# Nanobody mutations against a thiamin-binding domain

The target is the thiamin pyrophosphokinase thiamin-binding domain-containing protein from Candidatus Atribacteria bacterium 4572_76.

Target sequence: MTAFIKEPGLEMGIIEREKIFFRKIGAGLSLIPLDEKVSGVTITGCKYSLEAGSLLRYKTRGISNIIEQEKAVITVENGLLSYVLNNDISSSTIPD

Starting nanobody, numbered sequentially along the chain: QVQLQESGGGLVQAGDSLRLSCTTSGSTSNIFLIGWFRQAPGEEREFGASIWIDGSTYYADSVKGRFTISRDNAKNTVYLQMNSLKAEDTAVYYCAAWGFSPRNPHDILDYWGQGTQVTVSS

Backbone model:
């Protein structure tokens, strides 16, 4: 099997309904709406929480979210949401 | 900066095929996601297809089975092969890219092309 090759500590994917992260305290978590508006978004276990809110495809709110609990949960009611998780950013091989 | 240039749009008849190209230039090493979106007059810009740095692809239901996204890394180009075109595919097609900010590597930046018109007539 030719496996997907990605940088250590970097994960990416799609959230259609729910994504749960375990044991990722300290990881950076970025959410990227692929639809213009993604609604019913709930974020728990992260520095910045959200309950049934909306994400627009681009926002200028500053830095990404950070996972702060052993279990972090993202749920989505409508729309296609993607994520980038980076939990190994102290390495000298981090892309600049 | 990253610059995106779409090409390949035009006027075609229903049932025809058309291939769009999205060429990326500039500081492209941090790009991890490229996608195609489309906007018909009076409509919101709609997701069509995406391709990720790991080669994974995702499609909107409205184009699944008819459109194929692919990437040629040597040419810094992403293609959208559109087969069995229908009148409802008429739209301006936009290429977009997402990448890590070189100034703040935890930030995500998005870049958009100017769009290319695809018109499908009977």
């Amino acid at each position: 099997m030719t496996a997907f090759i990605k940088e250590p500590g970097l994960e990416m994917g799609i959230i259609e309904r729910e994504k749960i992260f375990f044991r990722k305290i300290g990881a950076g978590l970025s959410l990227i709406p692929l639809d213009e508006k993604v609604s019913g978004v709930t974020i728990t276990g992260c520095k910045y929480s959200l309950e049934a809110g909306s994400l627009l495809r681009y926002k200028t709110r500053g830095i990404s979210n950070i996972i702060e609990q052993e279990k972090a949960v993202i749920t989505v009611e409508n729309g296609l949401l993607s994520y980038v998780l980076n939990n190994d950013i102290s390495s000298s091989t981090i892309p600049d | 900066q990253v610059q995106l240039q779409e090409s390949g749009g035009g006027l075609v008849q229903a049932g025809d095929s058309l291939r769009l190209s999205c060429t990326t230039s500039g500081s492209t090493s941090n790009i991890f996601l490229i996608g195609w979106f489309r906007q018909a007059p009076g409509e919101e810009r709609e997701f069509g297809a995406s391709i990720w740095i790991d080669g994974s692809t995702y499609y909107a239901d409205s184009v699944k089975g008819r459109f194929t996204i692919s990437r040629d890394n040597a040419k810094n180009t992403v293609y959208l092969q559109m087969n069995s075109l229908k009148a409802e595919d008429t739209a301006v097609y936009y290429c977009a890219a997402w990448g890590f900010s070189p100034r703040n590597p935890h930030d995500i930046l998005d870049y958009w092309g100017q769009g290319t018109q695809v018109t499908v007539s009977s």

All structures and binding effects here come from computation rather than measurement.

## The target's hydrophobic strands and Arg57 loop

Trial 1. The binder's Asp54 (CDR2) rests on target Phe4, and its Phe100 (CDR3) on target Leu10 and Val84. How would you characterise the binding outcome of D54P/F100Y?

Prediction: Essentially unchanged binding. The nanobody shifts, Pro54 meets target Ile5, and Tyr100 only grazes Val84. A hydroxyl may suit that nonpolar patch poorly, yet neither this nor contacts lost elsewhere brings a net penalty. The starting design remains the parent sequence, the best so far.

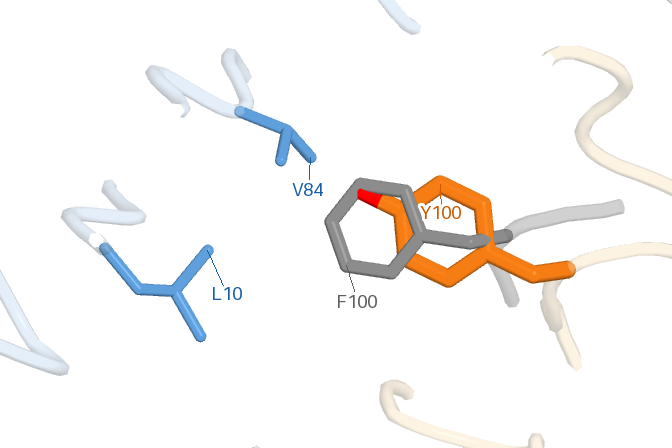
F100Y near target Leu10 and Val84, with the old side chain gray, the new one orange and target residues blue. Throughout, dashed lines are the polar contacts of just the one model drawn; the text goes by what most predictions agree on, which may be fewer bonds.

Trial 2. Neither Asn30 (CDR1) nor Asp110 (CDR3) of the binder touches the target steadily. Would N30D/D110Y bind better or worse than the parent sequence?

Prediction: Neither; about the same. Asp30 stays unengaged, while Tyr110 hydrogen-bonds to the target backbone from Arg57 to Lys59 and lies against Tyr58, Lys59 and Thr60. Why these additions bring no gain is unclear. The pair is dropped.

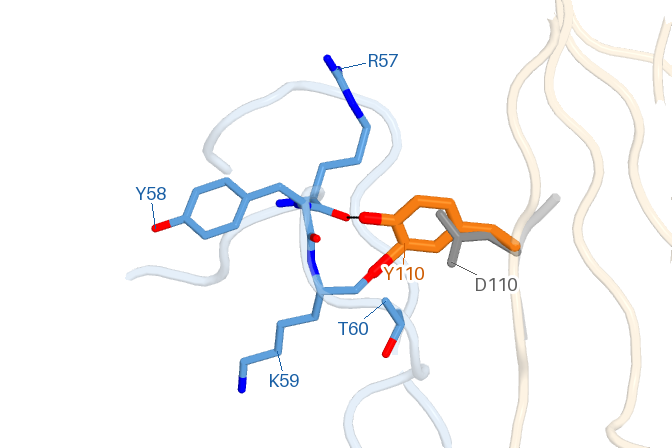
D110Y beside target Arg57, Tyr58, Lys59 and Thr60.

Trial 3. The binder's Ser50 (CDR2) brushes target Leu34, and its Asp110 has no steady partner. How does binding shift, if at all, with S50V/D110Q?

Prediction: It shifts upward. In an adjusted pose, Val50 packs against Leu34 and Gln110 hydrogen-bonds to the backbone of target Arg57. Valine offers leucine a nonpolar surface, and glutamine can donate a hydrogen bond where aspartate cannot; either could contribute. Both mutations enter the parent sequence.

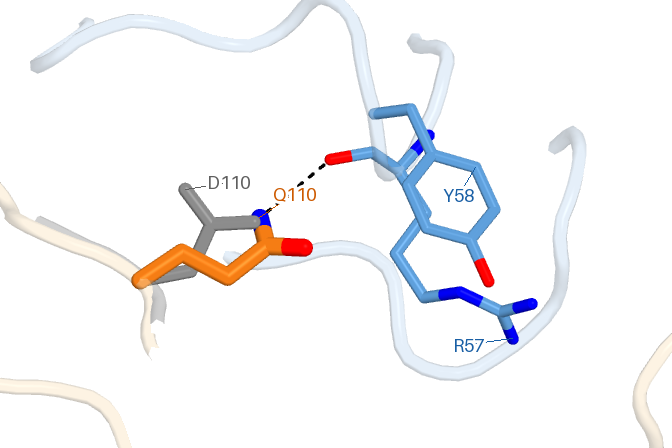
D110Q beside target Arg57 and Tyr58.

Trial 4. The binder's Trp52 (CDR2) covers target Met12, Gly13 and Ile14, while its Gln110 bonds to the target's Arg57 backbone. Does W52F/Q110D make the binder stickier?

Prediction: No, about equally sticky. Phe52 keeps those partners and adds target Ser82, while Asp110 loses the bond. Either the two effects offset each other or that bond is worth little here. The parent sequence stands.

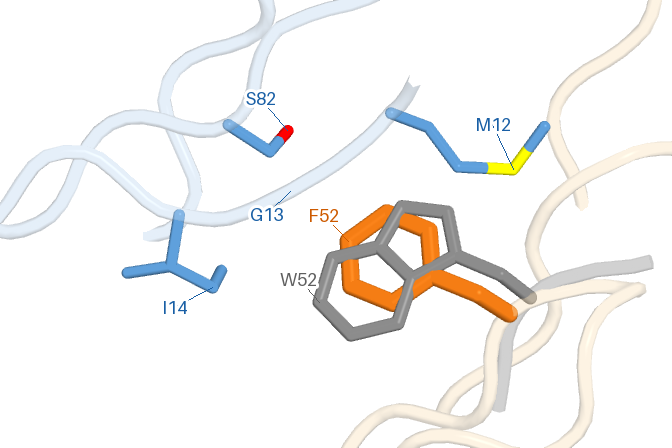
W52F against target Met12, Gly13, Ile14 and Ser82.

## Around target Leu34, Ile14 and Ser64

Trial 5. The binder's Leu33 (CDR1) skims target Leu34 and Ser82, and its Val50 sits against that same leucine. Is it true that L33P/V50I would impair recognition?

Prediction: True, recognition would be severely impaired. Pro33 has no steady contact, Ile50 hardly reaches Leu34, and the binder's Phe32 leaves target Ile32. Proline restricts the backbone and may distort CDR1, though the bulkier Ile50 could also be responsible. Neither is kept.

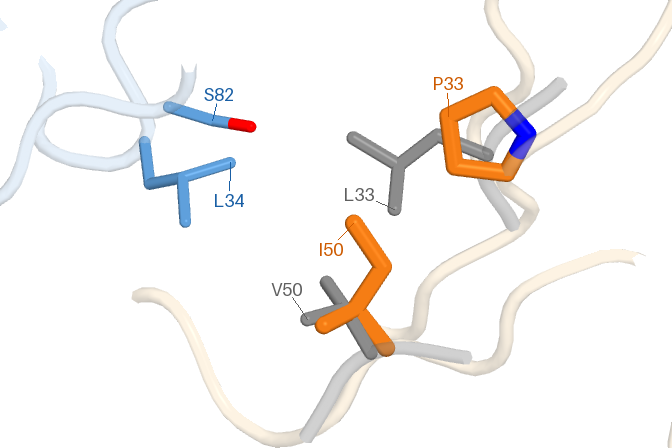
V50I and L33P near target Leu34 and Ser82.

Trial 6. The binder's Tyr58 (CDR2) lies on target Ile14 and Leu80 and hydrogen-bonds to Glu16. Its Asp107 (CDR3) lightly touches target Arg61 and Ser64. What is the binding outcome of Y58F/D107L?

Prediction: Binding is much as before. Phe58 retains the packing without the hydrogen bond, and Leu107 leans on Arg61. The ring seems more important than its hydroxyl, unless Leu107 masks a loss. The parent sequence is retained.

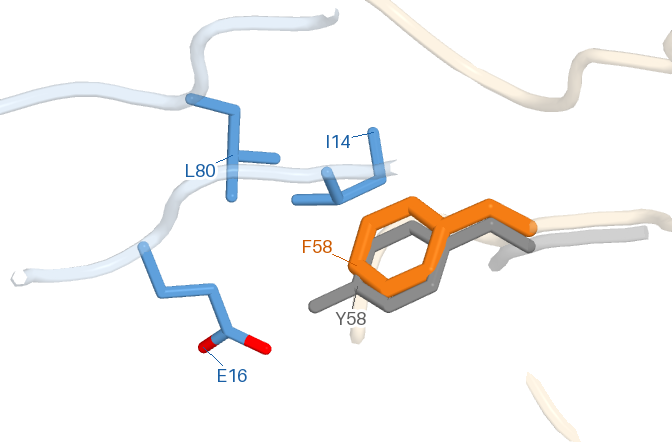
Y58F beside target Ile14, Glu16 and Leu80.

Trial 7. The binder's Leu33 grazes target Leu34 and Ser82, and the backbone of its His106 (CDR3) bonds to target Ser64. Would L33F/H106Y bind better or worse than the parent sequence?

Prediction: Neither; the two are comparable. The pose moves and Phe33 settles on target Ile32 and Leu34, while the binder's Val50 loses Leu34, so one contact may simply replace another. Tyr106 keeps the Ser64 bond, which uses the main chain and need not depend on histidine. Nothing is carried forward.

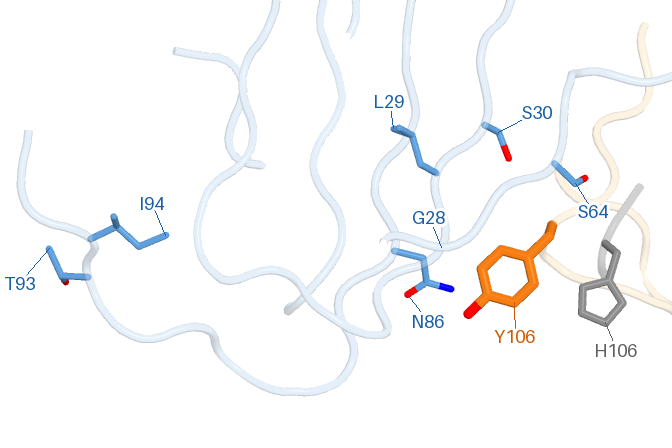
H106Y among target residues including Leu29, Ser30, Ser64 and Asn86.

Trial 8. The binder's Asp54 now just reaches target Lys6, its His106 bonds through the backbone to target Ser64, and its Ile108 (CDR3) rests on target Ser30. Which way, if any, does binding shift with D54M/H106S/I108Y?

Prediction: It shifts downward. Met54 meets target Ala3 and Met12. Ser106 still touches Ser64 but moves its backbone bond to Ser30, and Tyr108 bonds to the target's Leu31 backbone and packs on Ile32. These plentiful contacts do not explain the decline, and all three mutations are discarded.

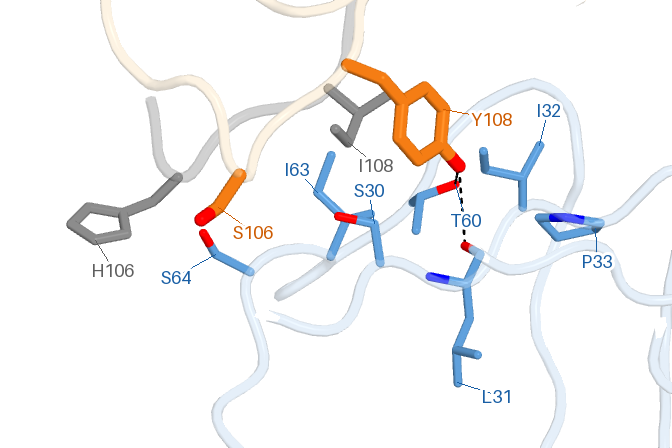
I108Y and H106S near target Ser30, Leu31, Ile32 and Ser64.

Trial 9. The binder's Tyr58 engages target Ile14, Leu80 and Glu16, while its Asp107 sits at the edge of target Arg61 and Ser64. Does Y58A/D107K make the binder stickier?

Prediction: No, less sticky. Ala58 reaches only Ile14, and Lys107 only brushes Ser64. Since phenylalanine was tolerated at position 58, losing the ring is a plausible cause, although a positive charge near Arg61 may also hurt. The pair is set aside.

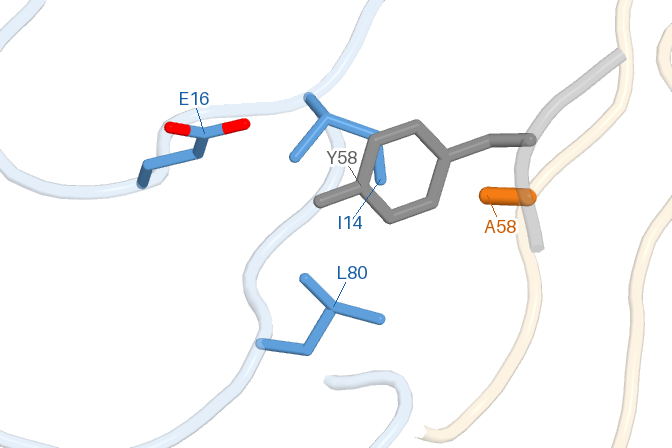
Y58A beside target Ile14, Glu16 and Leu80.

Trial 10. The binder's Leu33 and Val50 flank target Leu34, and its Tyr58 contacts target Ile14, Leu80 and Glu16. Is it true that L33N/V50I/Y58R would impair recognition?

Prediction: True, and heavily so. No reliable binding arrangement emerges, so new contacts cannot be assigned. Putting polar and charged groups beside hydrophobic residues may be costly, but V50I also appeared in the large decline of trial 5. The parent sequence is unchanged.

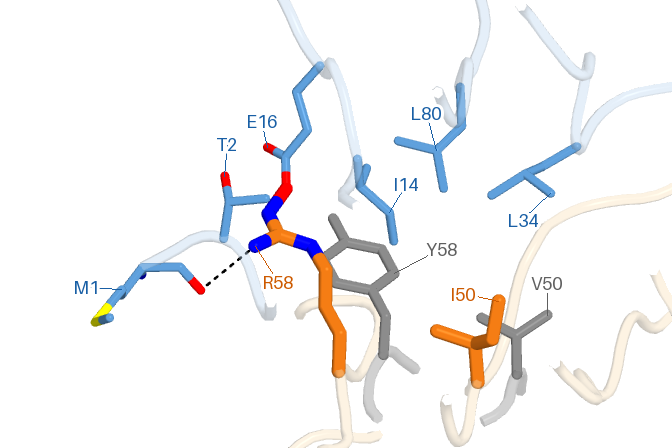
Y58R and V50I with target residues including Ile14, Glu16, Leu34 and Leu80.

## CDR1 and CDR2 near target Met12 and Phe4

Trial 11. The binder's Phe32 (CDR1) nestles among target Met12, Ile32 and Val84, and its Asp107 skims target Arg61 and Ser64. How would you characterise the outcome of F32Y/D107A?

Prediction: Greatly impaired binding. The nanobody moves, Tyr32 loses target Ile32, and Ala107 scarcely touches Ser64. Since leucine could replace Asp107 earlier, suspicion falls on a hydroxyl entering a nonpolar cluster, though its effect is not isolated. Both mutations are dropped.

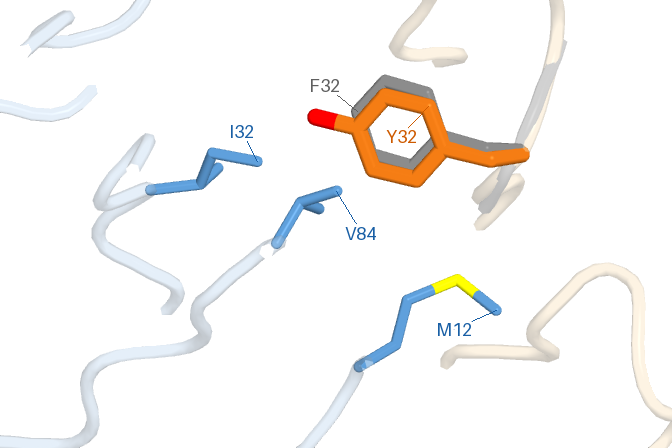
F32Y among target Met12, Ile32 and Val84.

Trial 12. The binder's Val50 packs against target Leu34, its Ile53 (CDR2) against target Met12, and its Leu109 (CDR3) has no steady partner. Would V50S/I53F/L109V bind better or worse than the parent sequence?

Prediction: Better than the parent sequence. Ser50 and Val109 make no steady contact, but in a shifted pose Phe53 spreads over target Phe4, Ile5, Leu10, Glu11 and Met12. The binder's Ile31 and Ile34 also meet Phe4, and Ile31 pairs its backbone with Ile5.

The broad ring probably helps gather the target's N-terminal segment against the nanobody, though it was not tried alone. All three mutations are carried forward, returning position 50 to serine.

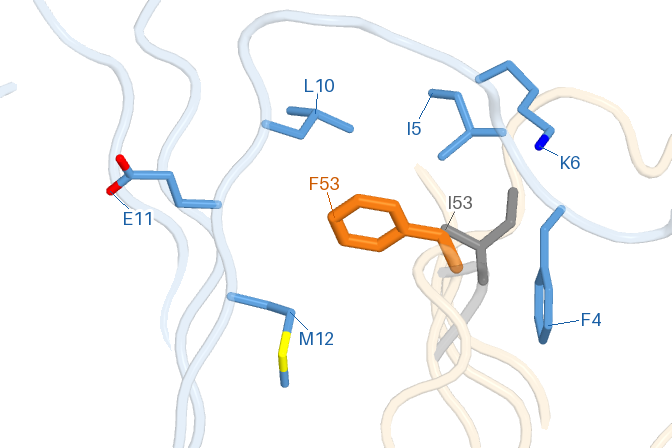
I53F among target Phe4, Ile5, Leu10, Glu11 and Met12.

Trial 13. In CDR1, the binder's Ser29 brushes target Phe4 and Ile5, and its Leu33 brushes target Phe4, Ile32 and Leu34. How does binding shift, if at all, with S29N/L33Y?

Prediction: It shifts sharply downward. Asn29 touches as lightly as serine did, Tyr33 packs on Leu34, and the binder's Ile51 loses Phe4. Phenylalanine was tolerated at position 33 in an earlier parent sequence, so the hydroxyl or the changed pose may matter, but the contacts hardly explain so large a fall. Neither mutation stays.

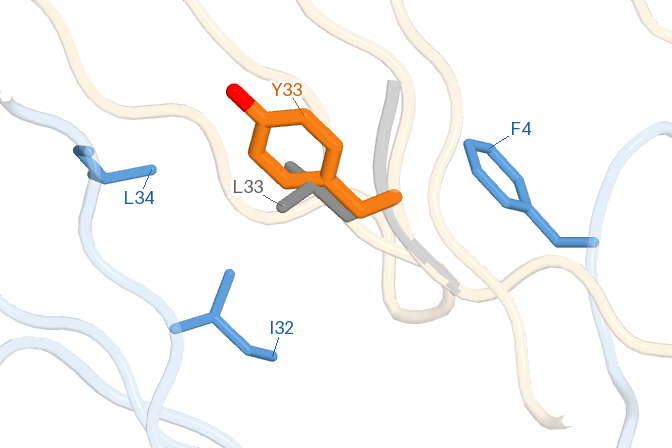
L33Y near target Phe4, Ile32 and Leu34.

Trial 14. The binder's Asn30 grazes target Ile5, and its Trp52 now lies on target Met12 and Ser82. Does N30S/W52F make the binder stickier?

Prediction: No, it is less sticky. Ser30 still grazes Ile5 and Phe52 adds target Ile14, while the binder's Ile51 leaves target Phe4. W52F was part of a neutral pair in trial 4, so the cost may come from N30S or from the new surroundings. The parent sequence holds.

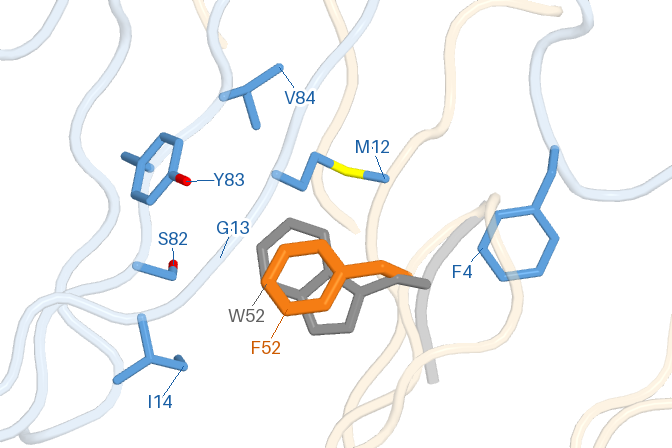
W52F beside target residues including Met12, Ile14, Ser82 and Val84.

Trial 15. The binder's Asn30 and Asp54 make only glancing contact, with target Ile5 and Met12 respectively. Is it true that N30Y/D54P would impair recognition?

Prediction: True, recognition would suffer. Neither new residue touches the target steadily, and the binder's Phe53 loses target Leu10 while its Ile51 loses Phe4. Proline at 54 was tolerated in trial 1, but may be harder to accommodate next to Phe53; Tyr30 could equally be responsible. Both are left behind.

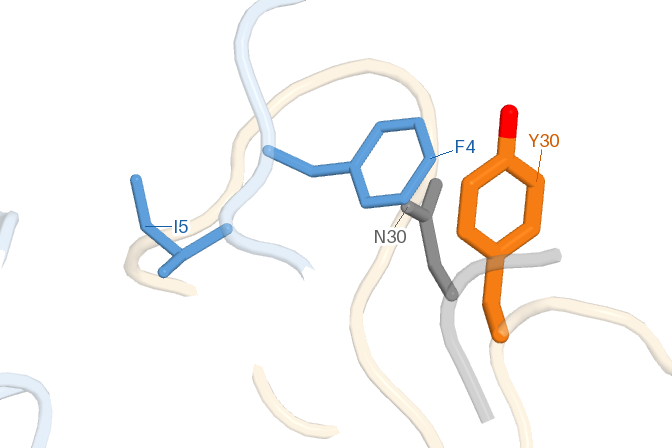
N30Y near target Phe4 and Ile5.

Trial 16. The binder's Ser29 skims target Phe4 and Ile5, while its Ile31 (CDR1) rests on Phe4 and pairs backbones with Ile5. What is the binding outcome of S29L/I31D?

Prediction: Severely impaired binding, with no dependable model of the complex. Aspartate would replace a hydrophobic partner of Phe4 with a charge, which could loosen the backbone pairing too. Leu29 may add crowding. The parent sequence stays as it is.

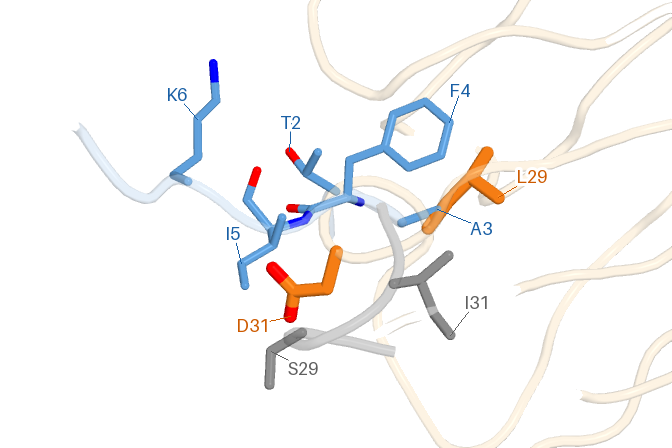
I31D and S29L, laid onto the parent sequence's pose, beside target Thr2 to Lys6.

Trial 17. The binder's Ile34 (CDR1) touches target Phe4, and its Phe53 spans target Phe4, Ile5 and Leu10 to Met12. Would I34M/F53L bind better or worse than the parent sequence?

Prediction: Worse than the parent sequence. Met34 has no steady partner, Leu53 keeps only Met12, and the backbone bond between binder Ile31 and target Ile5 disappears. Leucine resembles the original isoleucine in its limited reach, which supports a role for the ring, although I34M may share the blame. The pair is discarded.

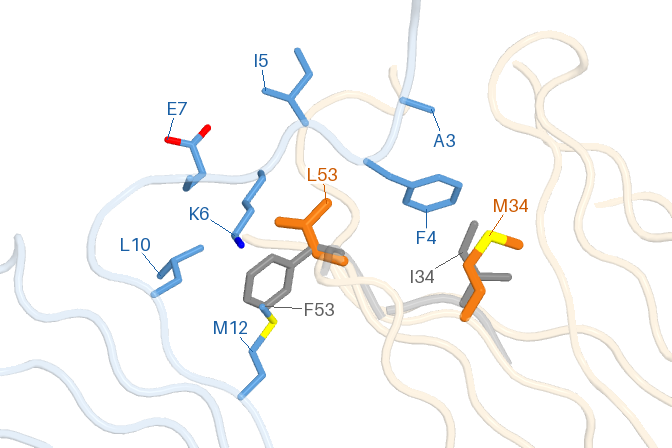
F53L and I34M near target Phe4, Ile5, Leu10 and Met12.

## CDR3 across the target's strands and loops

Trial 18. The binder's Phe100 lies against target Ile5, Leu10 and Val84, and its Gln110 bonds to the target's Arg57 backbone. Does binding shift with F100I/Q110W, and which way?

Prediction: It shifts far downward, and no trustworthy pose is found. Tyrosine was tolerated at each position in earlier trials, so position 100 may need a flat ring, or tryptophan may be too large at 110. Neither mutation is adopted.

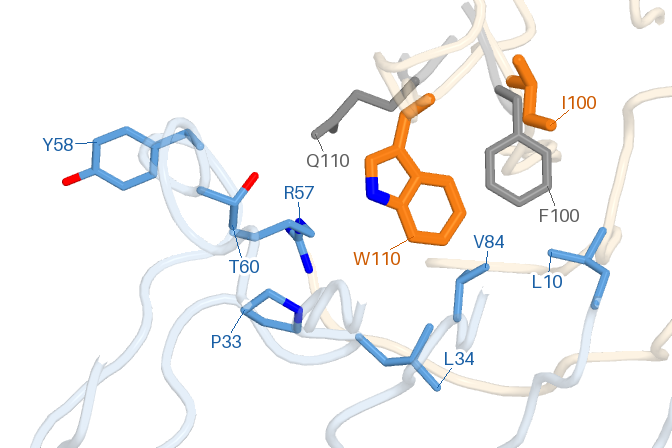
Q110W and F100I with target residues including Leu10, Arg57, Thr60 and Val84.

Trial 19. The binder's Asp54 brushes target Met12, and its Ile108 packs against target Ser30 and Ile63. Does D54N/I108R make the binder stickier?

Prediction: Yes, stickier. Asn54 still only brushes Met12. Arg108 keeps Ile63, hydrogen-bonds to Ser30, and uses its backbone to bond with target Thr60. Elsewhere, binder residues 29 to 31 gain hydrogen bonds to the backbone of target Thr2 and Ala3, although the binder's Phe53 loses Phe4.

Arginine's long stem and polar tip plausibly suit this mixed surface, but removing the charge at 54 may also help. Both mutations are kept.

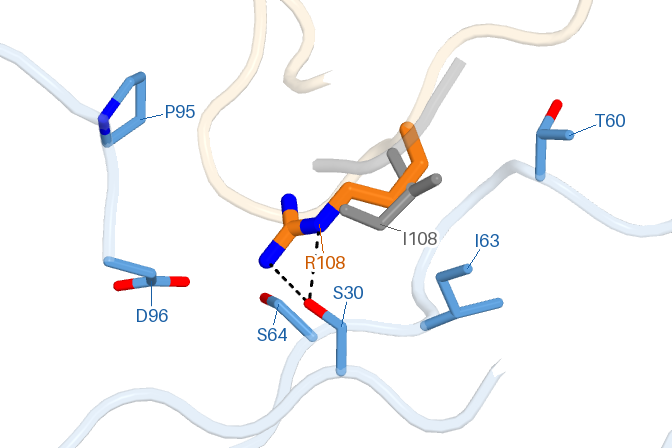
I108R near target Ser30, Thr60, Ile63 and Ser64.

## What this target wants from a binder

The best design carries I53F/D54N/I108R/L109V/D110Q. It is predicted to bind far better than the starting nanobody, with a confidently modelled interface.

Final sequence: QVQLQESGGGLVQAGDSLRLSCTTSGSTSNIFLIGWFRQAPGEEREFGASIWFNGSTYYADSVKGRFTISRDNAKNTVYLQMNSLKAEDTAVYYCAAWGFSPRNPHDRVQYWGQGTQVTVSS

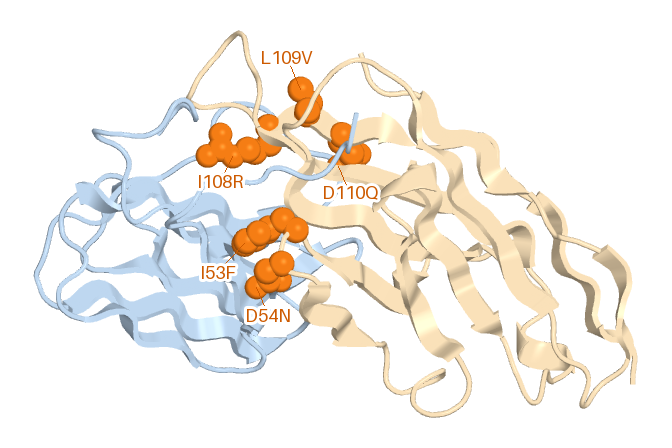
The whole final complex, with the target pale blue, the binder pale orange and side chains that differ from the start as orange spheres.

The predictions favor aromatic cover for the target's hydrophobic strands. The binder's Phe32 sits on target Ile32 and Val84, Trp52 on Met12, Ser82 and Val84, and Phe53 and Phe100 around Ile5 and Leu10. A ring at binder position 58 covers target Ile14 and Leu80, with its hydroxyl apparently optional. Framework Phe37 and Phe47 extend the binder's contact to target Arg57 and Leu34, respectively.

Around that core, the models favor hydrogen bonds to exposed backbone. CDR1 pairs with the target's N-terminal segment, while hydrophobic Ile31 and Ile34 of the binder hold target Phe4. In CDR3, His106, Asp107, Arg108 and Gln110 follow the target loop from Arg57 to Ser64. Long side chains that donate hydrogen bonds appear to suit positions 108 and 110.

Because mutations came in groups, the cautions are inferences. The predictions disfavor removing the binder's rings at 53, 58 or 100, placing a charge at 31 or a hydroxyl at 32, putting proline or polar groups at 33, and using isoleucine at 50. Extra contacts alone are no assurance of better predicted binding.